A lone tryptophan, the only one in the chain, marks a mostly helical surface on the target, an ArsR/SmtB family metalloregulatory transcription factor from Shewanella. The binder is a 64-residue miniprotein with two helices.

Target sequence: MKPTTAQAQQQRLNNRVAVLKALAHPTRLWLVEQLEQQERCVCELTDGVDADISTVSKHLSLLRQAGIVTSRREGKQIYYRLETPCLLGMLTCIETALETKTPGCCGN

Starting binder: MTKKELIRYGRRAFIAEALADVLLYLINNSDSDLSSGDILKVIKKALEAAEKAYKEFVKEVEKS

Predicted complex (target, then binder):
């Protein structure tokens, strides 16, 4: 029924691992960056990568399963939008910190 | 996606994987009495592995 406090904390940590693993692919990171700007249909996203629509749809499904994006159907198109803003900013801050030893986060 | 973009996003992908590995390690060892030094060693090893994997990835992209 209701998980214990320790079980709830474990589940939250596991969910965060799943988010990070979903971002551990260059194509999926590119997709997230496009969606930070605005929601986009699958066809728009596919045009920007060197992959077929089934491959892009699989990447988007992995992002959706991790809770990073959501989808809606509008007519014959499926649109995706970002649920969790600032994920790329977090990774950029970590990358910058590793290069400079002085953290330059979010606004560099 | 250009080669330059692929390399840039590749680095972030390997950083995300390293962070996931560190978190998974901490989850799996939550019963252990880990010092801050032990945790720092795990973080450093994960980031070093990610940097090595990234450099190999860059070589493969530039070869193609």
């Amino acid at each position: 029924m209701k998980p214990t406090t320790a079980q709830a904390q474990q589940q939250r940590l596991n969910n965060r691992v799943a988010v990070l693993k979903a971002l551990a692919h260059p194509t999926r990171l590119w997709l997230v960056e496009q969606l930070e700007q605005q929601e986009r249909c699958v066809c728009e996203l596919t045009d920007g990568v060197d992959a077929d629509i089934s491959t892009v749809s699989k990447h988007l499904s992995l992002l959706r399963q991790a809770g990073i994006v959501t989808s809606r159907r509008e007519g014959k198109q499926i649109y995706y939008r970002l649920e969790t803003p600032c994920l790329l900013g977090m990774l950029t801050c970590i990358e910058t910190a590793l290069e400079t030893k002085t953290p330059g986060c979010c606004g560099n | 996606m250009t080669k330059k973009e692929l390399i840039r996003y590749g680095r972030r992908a390997f950083i995300a994987e390293a962070l996931a590995d560190v978190l998974l390690y901490l989850i799996n060892n939550s019963d252990s009495d880990l010092s801050s030094g032990d945790i720092l060693k795990v973080i450093k090893k994960a980031l070093e592995a990610a940097e090595k994997a990234y450099k190999e990835f860059v070589k493969e992209v530039e070869k193609s």

All structures and binding outcomes described here come from computational prediction rather than measurement. Each round mutates the best design so far, called the parent, and is judged against it.

## Round 1: A16V

Binder A16, in the first helix, becomes a branched valine. The starting design has no reliable placement on the target, so the alanine's contacts are unknown. As a result of A16V, predicted affinity holds. The placement stays uncertain, and the parent is kept.

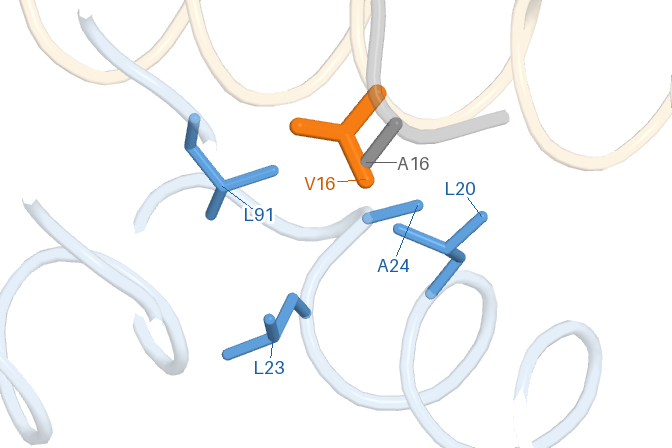
Binder mutation A16V, with the old side chain in gray, the new one in orange, and target L20, L23, A24 and L91 in blue. Here and below, any dashes link polar atoms that lie close in one sampled model; the discussion ignores those that don't recur across predictions.

## Round 2: L19M

Binder L19, also in the first helix and without known partners, becomes a more flexible methionine. Binding is evaluated for L19M, which is predicted neither to help nor to hurt. Trading one hydrophobic side chain for another leaves the complex unresolved, and the mutation is dropped.

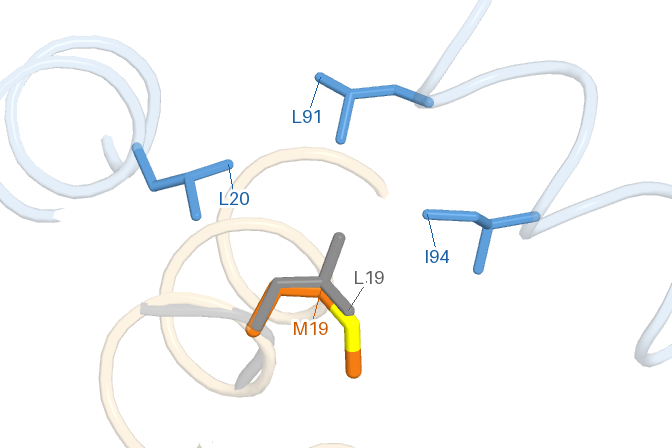
Binder L19M with target L20, L91 and I94.

## Round 3: M1Y

Binder M1, in the loop that begins the chain, has no assignable contacts and becomes an aromatic tyrosine. Upon M1Y, the complex is predicted to form less readily. Neither version docks convincingly, so the structures offer no explanation. M1 stays.

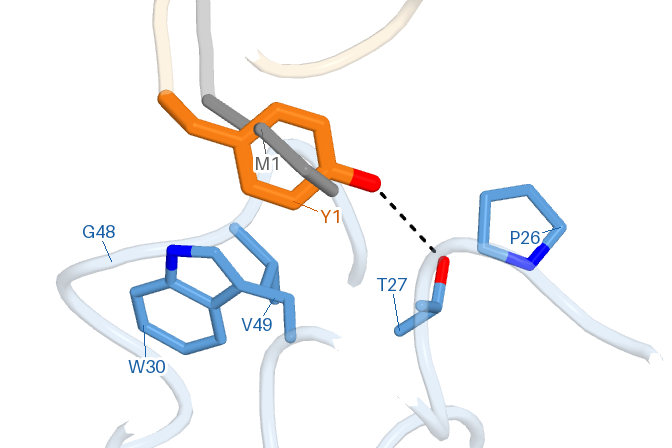
Binder M1Y with target P26, T27, W30, G48 and V49.

## Round 4: A16M

Binder A16, its partners still unknown, now becomes a long, unbranched methionine. Carrying A16M, the binder is expected to bind like the parent. The extra reach produces no dependable binding mode, and alanine is retained.

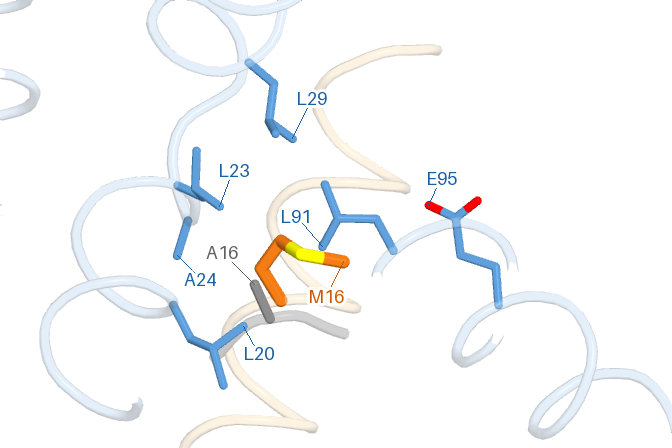
Binder A16M with target L20, L23, A24, L29, L91 and E95.

## Round 5: L19R

Binder L19, still without defined contacts, becomes a positively charged arginine. As a result of L19R, predicted affinity decreases, and leucine stays. Since methionine is tolerated, this position may prefer a nonpolar side chain, though there is no trustworthy pose to confirm it.

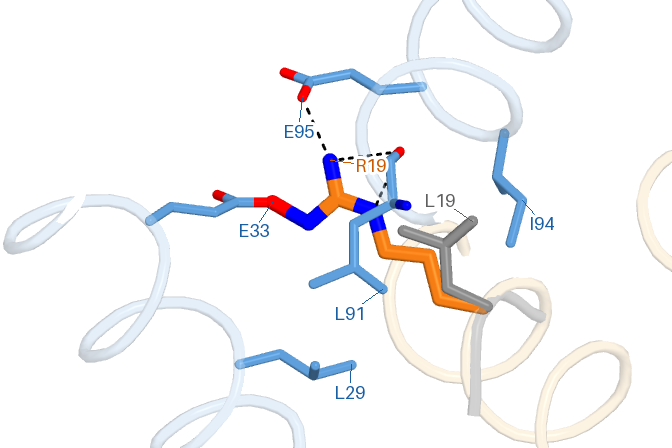
Binder L19R, the old binder overlaid on the new pose, with target L29, E33, L91, I94 and E95.

## Round 6: A13V

Binder A13, another first-helix residue with no established partners, becomes valine. Binding is evaluated for A13V, which hurts it in the prediction. The position may have little room for branching, but the docking remains too uncertain to tell. The parent is unchanged.

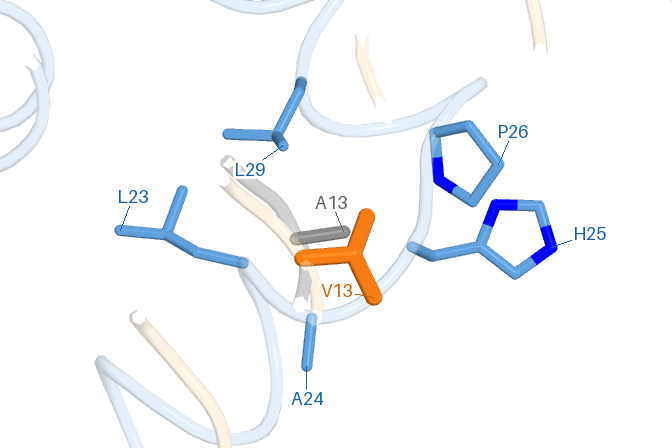
Binder A13V with target L23, A24, H25, P26 and L29.

## Round 7: I27R

Binder I27, near the end of the first helix and without known contacts, becomes arginine. Upon I27R, the complex is predicted to form far more readily, and this design becomes the parent.

The binder now adopts a well-defined pose. Its R27 lies against target Q10 and L13 and hydrogen-bonds to target N14. Arginine suits such a mixed patch: its hydrocarbon stem can cover a leucine while its tip donates hydrogen bonds, which isoleucine's side chain cannot do. That directional contact plausibly helps fix the helix in one register.

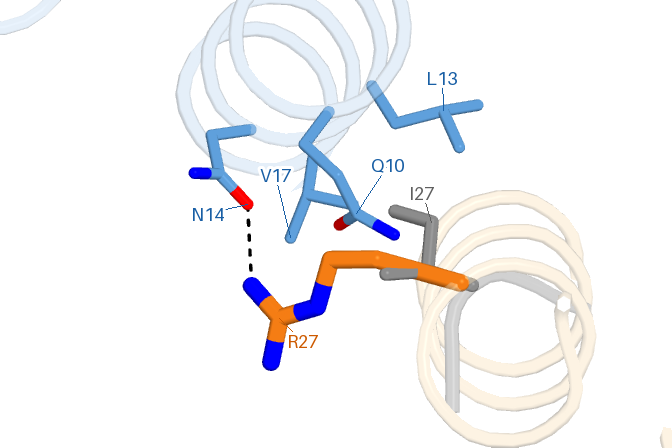
Binder I27R with target Q10, L13, N14 and V17.

## Round 8: A16L/K63A

Binder A16, which nestles against target L23, A24 and L91, becomes leucine. Binder K63, at the end of the second helix with no lasting target contact, becomes alanine. Carrying A16L/K63A, the binder is predicted to bind far worse than the parent.

The defined pose is lost, and both mutations are discarded. Crowding at position 16 in this particular parent is one possibility, but the paired change cannot assign the loss to either mutation.

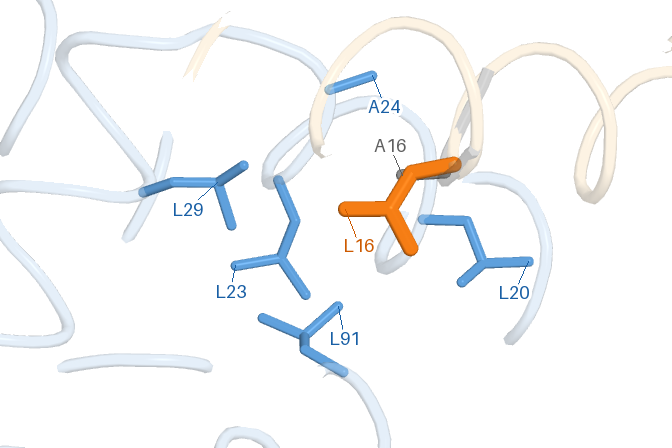
Binder A16L with target L20, L23, A24, L29 and L91.

## Round 9: Y9L/L24E

Two first-helix residues change. Binder Y9, which touches target P26, L29, W30 and E33 and hydrogen-bonds to that glutamate, becomes leucine. Binder L24, resting on target V17, becomes glutamate. As a result of Y9L/L24E, predicted affinity increases, and both mutations are carried forward.

Binder L9 still covers target P26, L29 and W30 but releases E33. Binder E24 keeps the contact with target V17 and adds a salt bridge to target K21. Elsewhere, binder R12 gains a salt bridge to target E33 and hydrogen bonds to target T92 and the L88 backbone, while binder M1, R11 and I15 lose their packing against target P26, E95 and I94, respectively. The new charge pairs may contribute, but neither mutation can be credited alone.

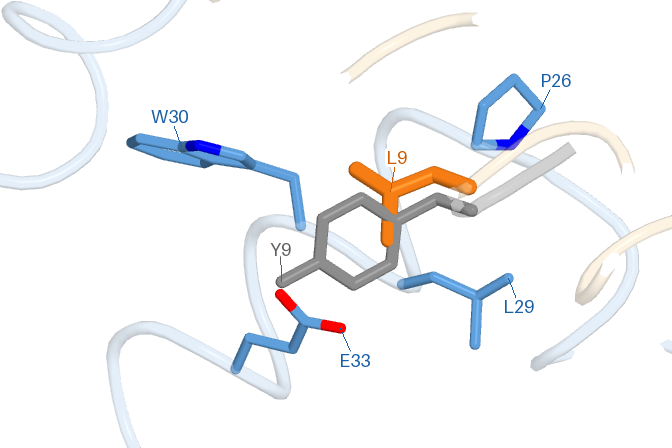
Binder Y9L with target P26, L29, W30 and E33.

## Round 10: A13R/R27Y

Binder A13, tucked against target A24 and H25, becomes arginine. Binder R27, which engages target Q10, L13 and N14, becomes tyrosine. Binding is evaluated for A13R/R27Y, which is predicted to hurt it severely.

No reliable pose survives, and the parent stands. Arginine may be too large for position 13, consistent with the valine result, and tyrosine may fail to replace the hydrogen bond at position 27. Either or both could be responsible.

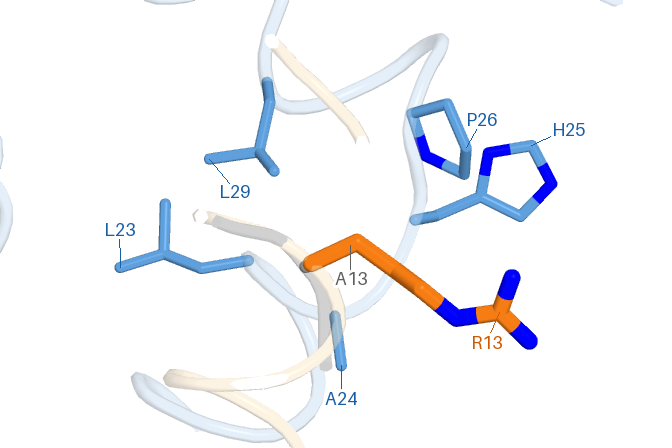
Binder A13R with target L23, A24, H25, P26 and L29.

## Round 11: E24H

Binder E24, which contacts target V17 and pairs with target K21, becomes histidine. Upon E24H, the modelled complex forms far less readily.

Binder H24 only grazes target V17, and the salt bridge is gone. A regained contact between binder I15 and target I94 does not compensate. Histidine is mostly neutral, so this single mutation suggests that a negative charge opposite the lysine matters. E24 stays.

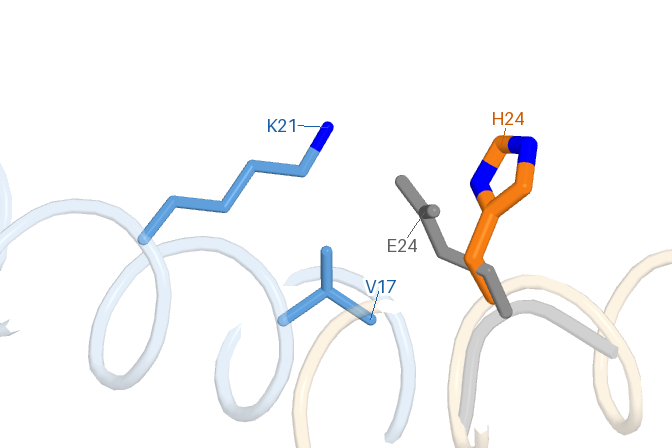
Binder E24H with target V17 and K21.

## Round 12: E24Y/S36Y

Binder E24, the partner of target V17 and K21, becomes tyrosine, as does binder S36, a second-helix residue with no persistent target contact. Carrying E24Y/S36Y, the binder is expected to bind worse than the parent, and the pair is dropped.

Binder Y24 scarcely reaches target V17, and Y36 finds no steady partner. Binder D21 now forms a salt bridge with target K21, binder A20 leans on the same lysine, and binder I15 meets target I94. The substitute bridge might explain why the loss is milder than with histidine, although the effect of S36Y cannot be separated.

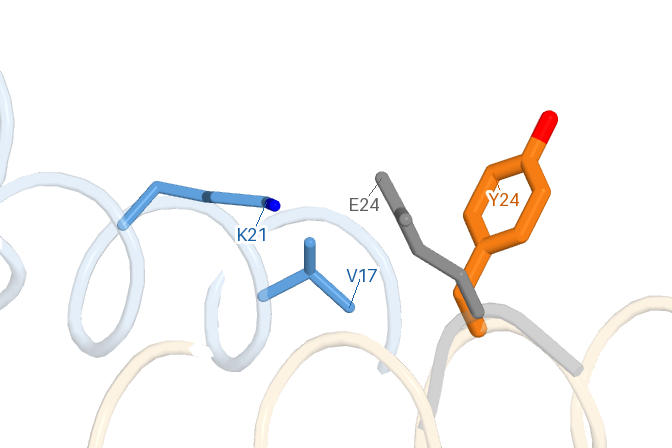
Binder E24Y with target V17 and K21.

## Round 13: R12L

Binder R12, in the first helix, becomes leucine. The arginine forms salt bridges with target E33 and E95, hydrogen-bonds to target T92 and the L88 backbone, and lies against target L91 and E95. As a result of R12L, computed affinity increases, giving a new parent.

Binder L12 keeps only the packing against target L91 and E95. Its neighbour R11 now rests on target E95 and forms a salt bridge with it, and binder I15 regains target I94. Polar groups pay a price for shedding water at an interface, so many polar contacts need not mean a net gain. Leucine probably covers this spot more cheaply while R11 takes over the charge pairing.

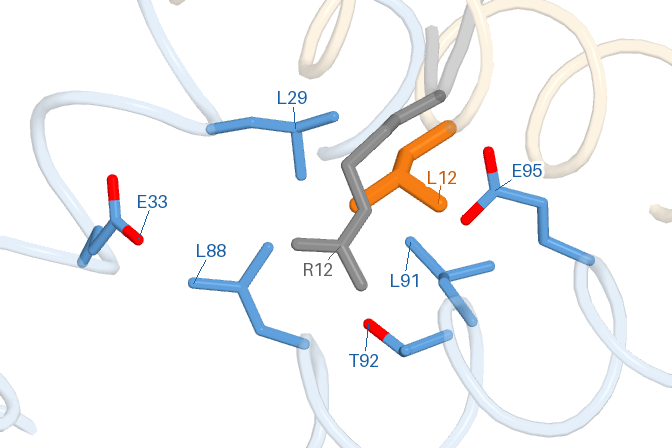
Binder R12L with target L29, E33, L88, L91, T92 and E95.

## Round 14: V42A/K63A

Binder V42 and K63, both in the second helix and neither in steady contact with the target, become alanines. Binding is evaluated for V42A/K63A, which neither helps nor hurts in the prediction.

Neither alanine engages the target, which likely explains the indifference, though binder L23 picks up a contact with target V17. The parent is retained.

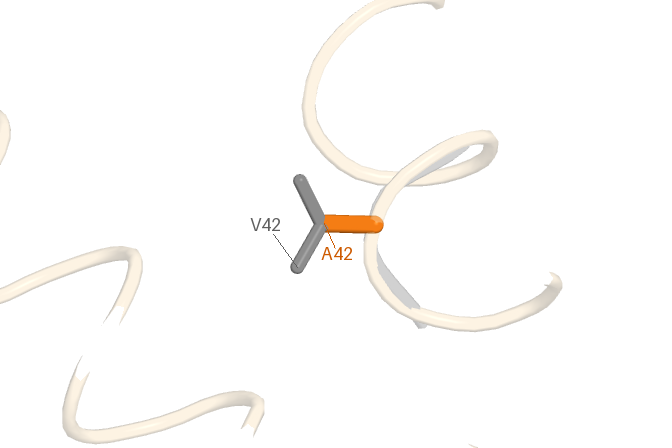
Binder V42A, with no target residue near enough to be drawn.

## Round 15: A16L

Binder A16, still against target L23, A24 and L91, becomes leucine, this time alone. Upon A16L, the complex is predicted to form about as readily, so alanine stays.

Binder L16 keeps those partners and reaches target L29, as does binder L12. Binder R8 replaces R11 in packing and pairing with target E95, while binder I15 loses target I94. Gains and losses seem to cancel. Leucine can evidently fit here, so the collapse in round 8 probably depends on that earlier parent or on the combination with K63A.

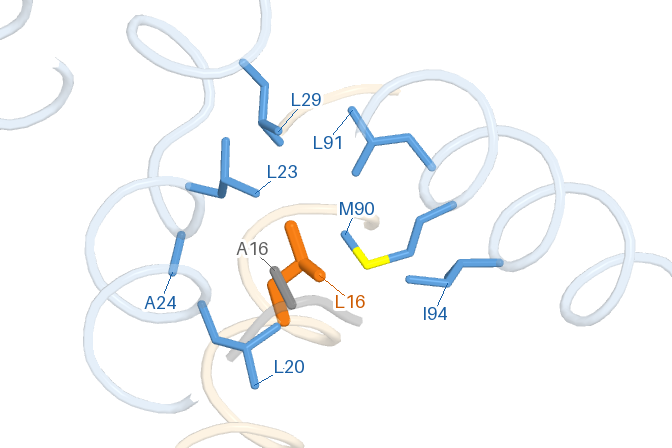
Binder A16L with target L20, L23, A24, L29, M90, L91 and I94.

## Round 16: R11V

Binder R11, which lies along target E95 and forms a salt bridge with it, becomes valine. Carrying R11V, the binder is predicted to bind far worse than the parent.

The design no longer settles into a credible pose. Valine is too short and uncharged to reproduce the bridge, and its branching near the backbone is unfavorable in helices, so both effects may contribute. R11 is kept.

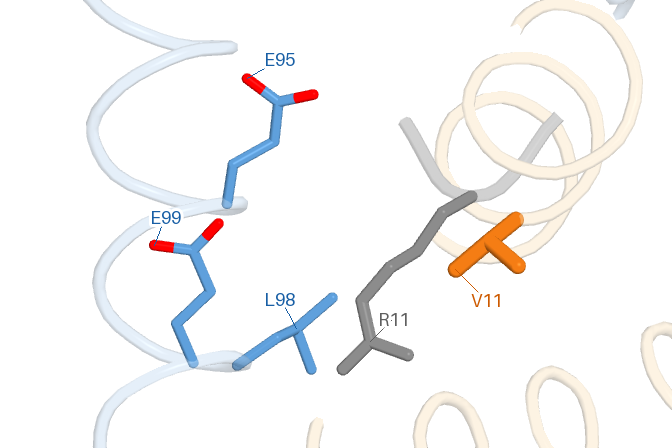
Binder R11V with target E95, L98 and E99.

## Round 17: A53G

Binder A53, in the second helix with no regular target partner, becomes glycine. As a result of A53G, predicted affinity holds. The glycine also stays out of the interface, and any loosening of the helix appears too small to register. The mutation is not adopted.

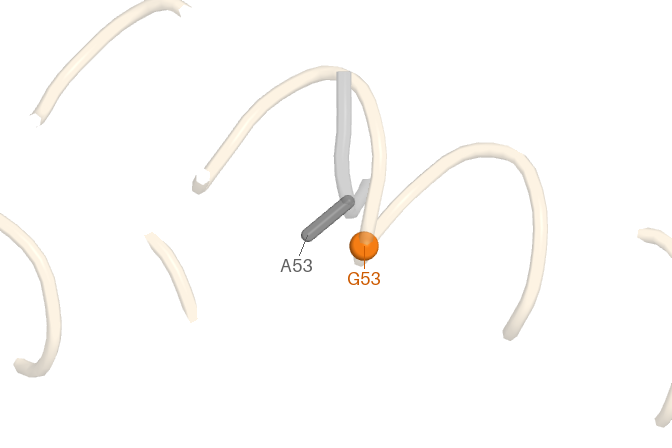
Binder A53G, with no target residue close enough to show.

## Round 18: L26I

Binder L26, in the first helix but without sustained target contact, becomes its isomer isoleucine. Binding is evaluated for L26I, which makes no clear predicted difference. Isoleucine does not engage the target either, so this conservative swap presumably leaves the interface undisturbed. The parent remains.

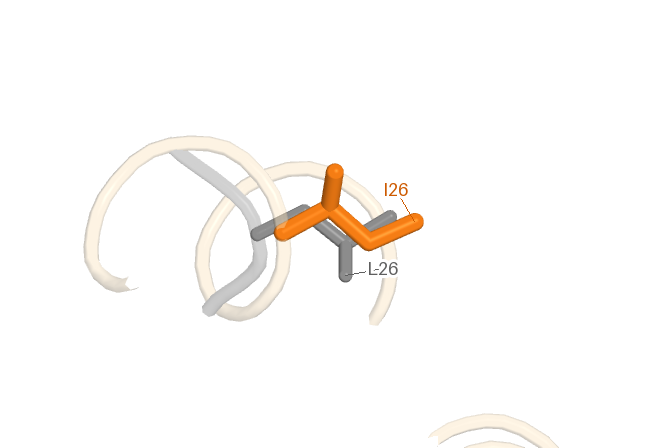
Binder L26I, with no target residue in drawing range.

## What the target wants from a binder

The best design carries Y9L/R12L/L24E/I27R. It has a confidently modelled interface and is predicted to bind far better than the start.

Final binder: MTKKELIRLGRLAFIAEALADVLEYLRNNSDSDLSSGDILKVIKKALEAAEKAYKEFVKEVEKS

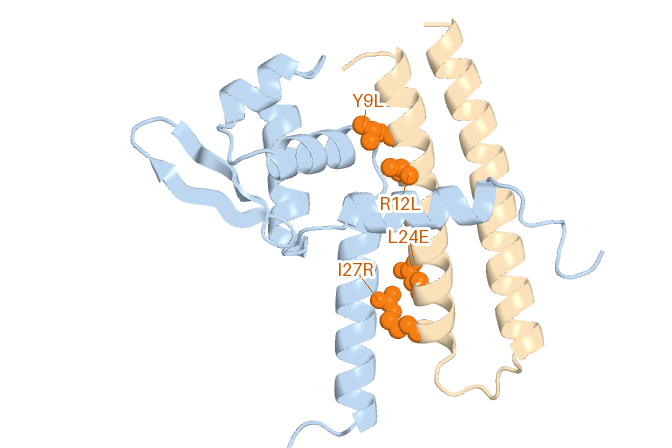
The whole final complex, with the target in pale blue, the binder in pale orange, and side chains that differ from the start as orange spheres.

The predictions favor a helix with a nonpolar stripe down its binding face. Binder L9 covers target P26, L29 and the lone tryptophan, W30. Binder L12 sits on target L91, binder I15 on target I94 and L98, and binder L19, A20 and L23 around target L20. Position 12 does better with leucine than arginine. Position 13, against target A24, H25 and P26, does best with alanine among the residues tried, whereas position 16 can accept leucine in the final design without benefit.

Around that stripe, the predictions favor well-placed polar partners: binder R27 hydrogen-bonding to target N14, binder E24 pairing with target K21, and binder R11 pairing with target E95. R27 is favored even though it ends up near the like charge of target K21. Binder R8 also bridges to target E33, and binder M1 touches target W30 and makes a backbone hydrogen bond with target G48, though the value of these contacts is untested.

The changes to avoid, by these predictions, are aromatic replacements for binder E24, valine in place of R11 and extra bulk at position 13. With less structural support, the same goes for arginine at position 19 and tyrosine at position 1. The second helix reaches the target only through binder L47 and F57, which meet target L98 and P26, and the mutations tried away from the interface bring no predicted gain.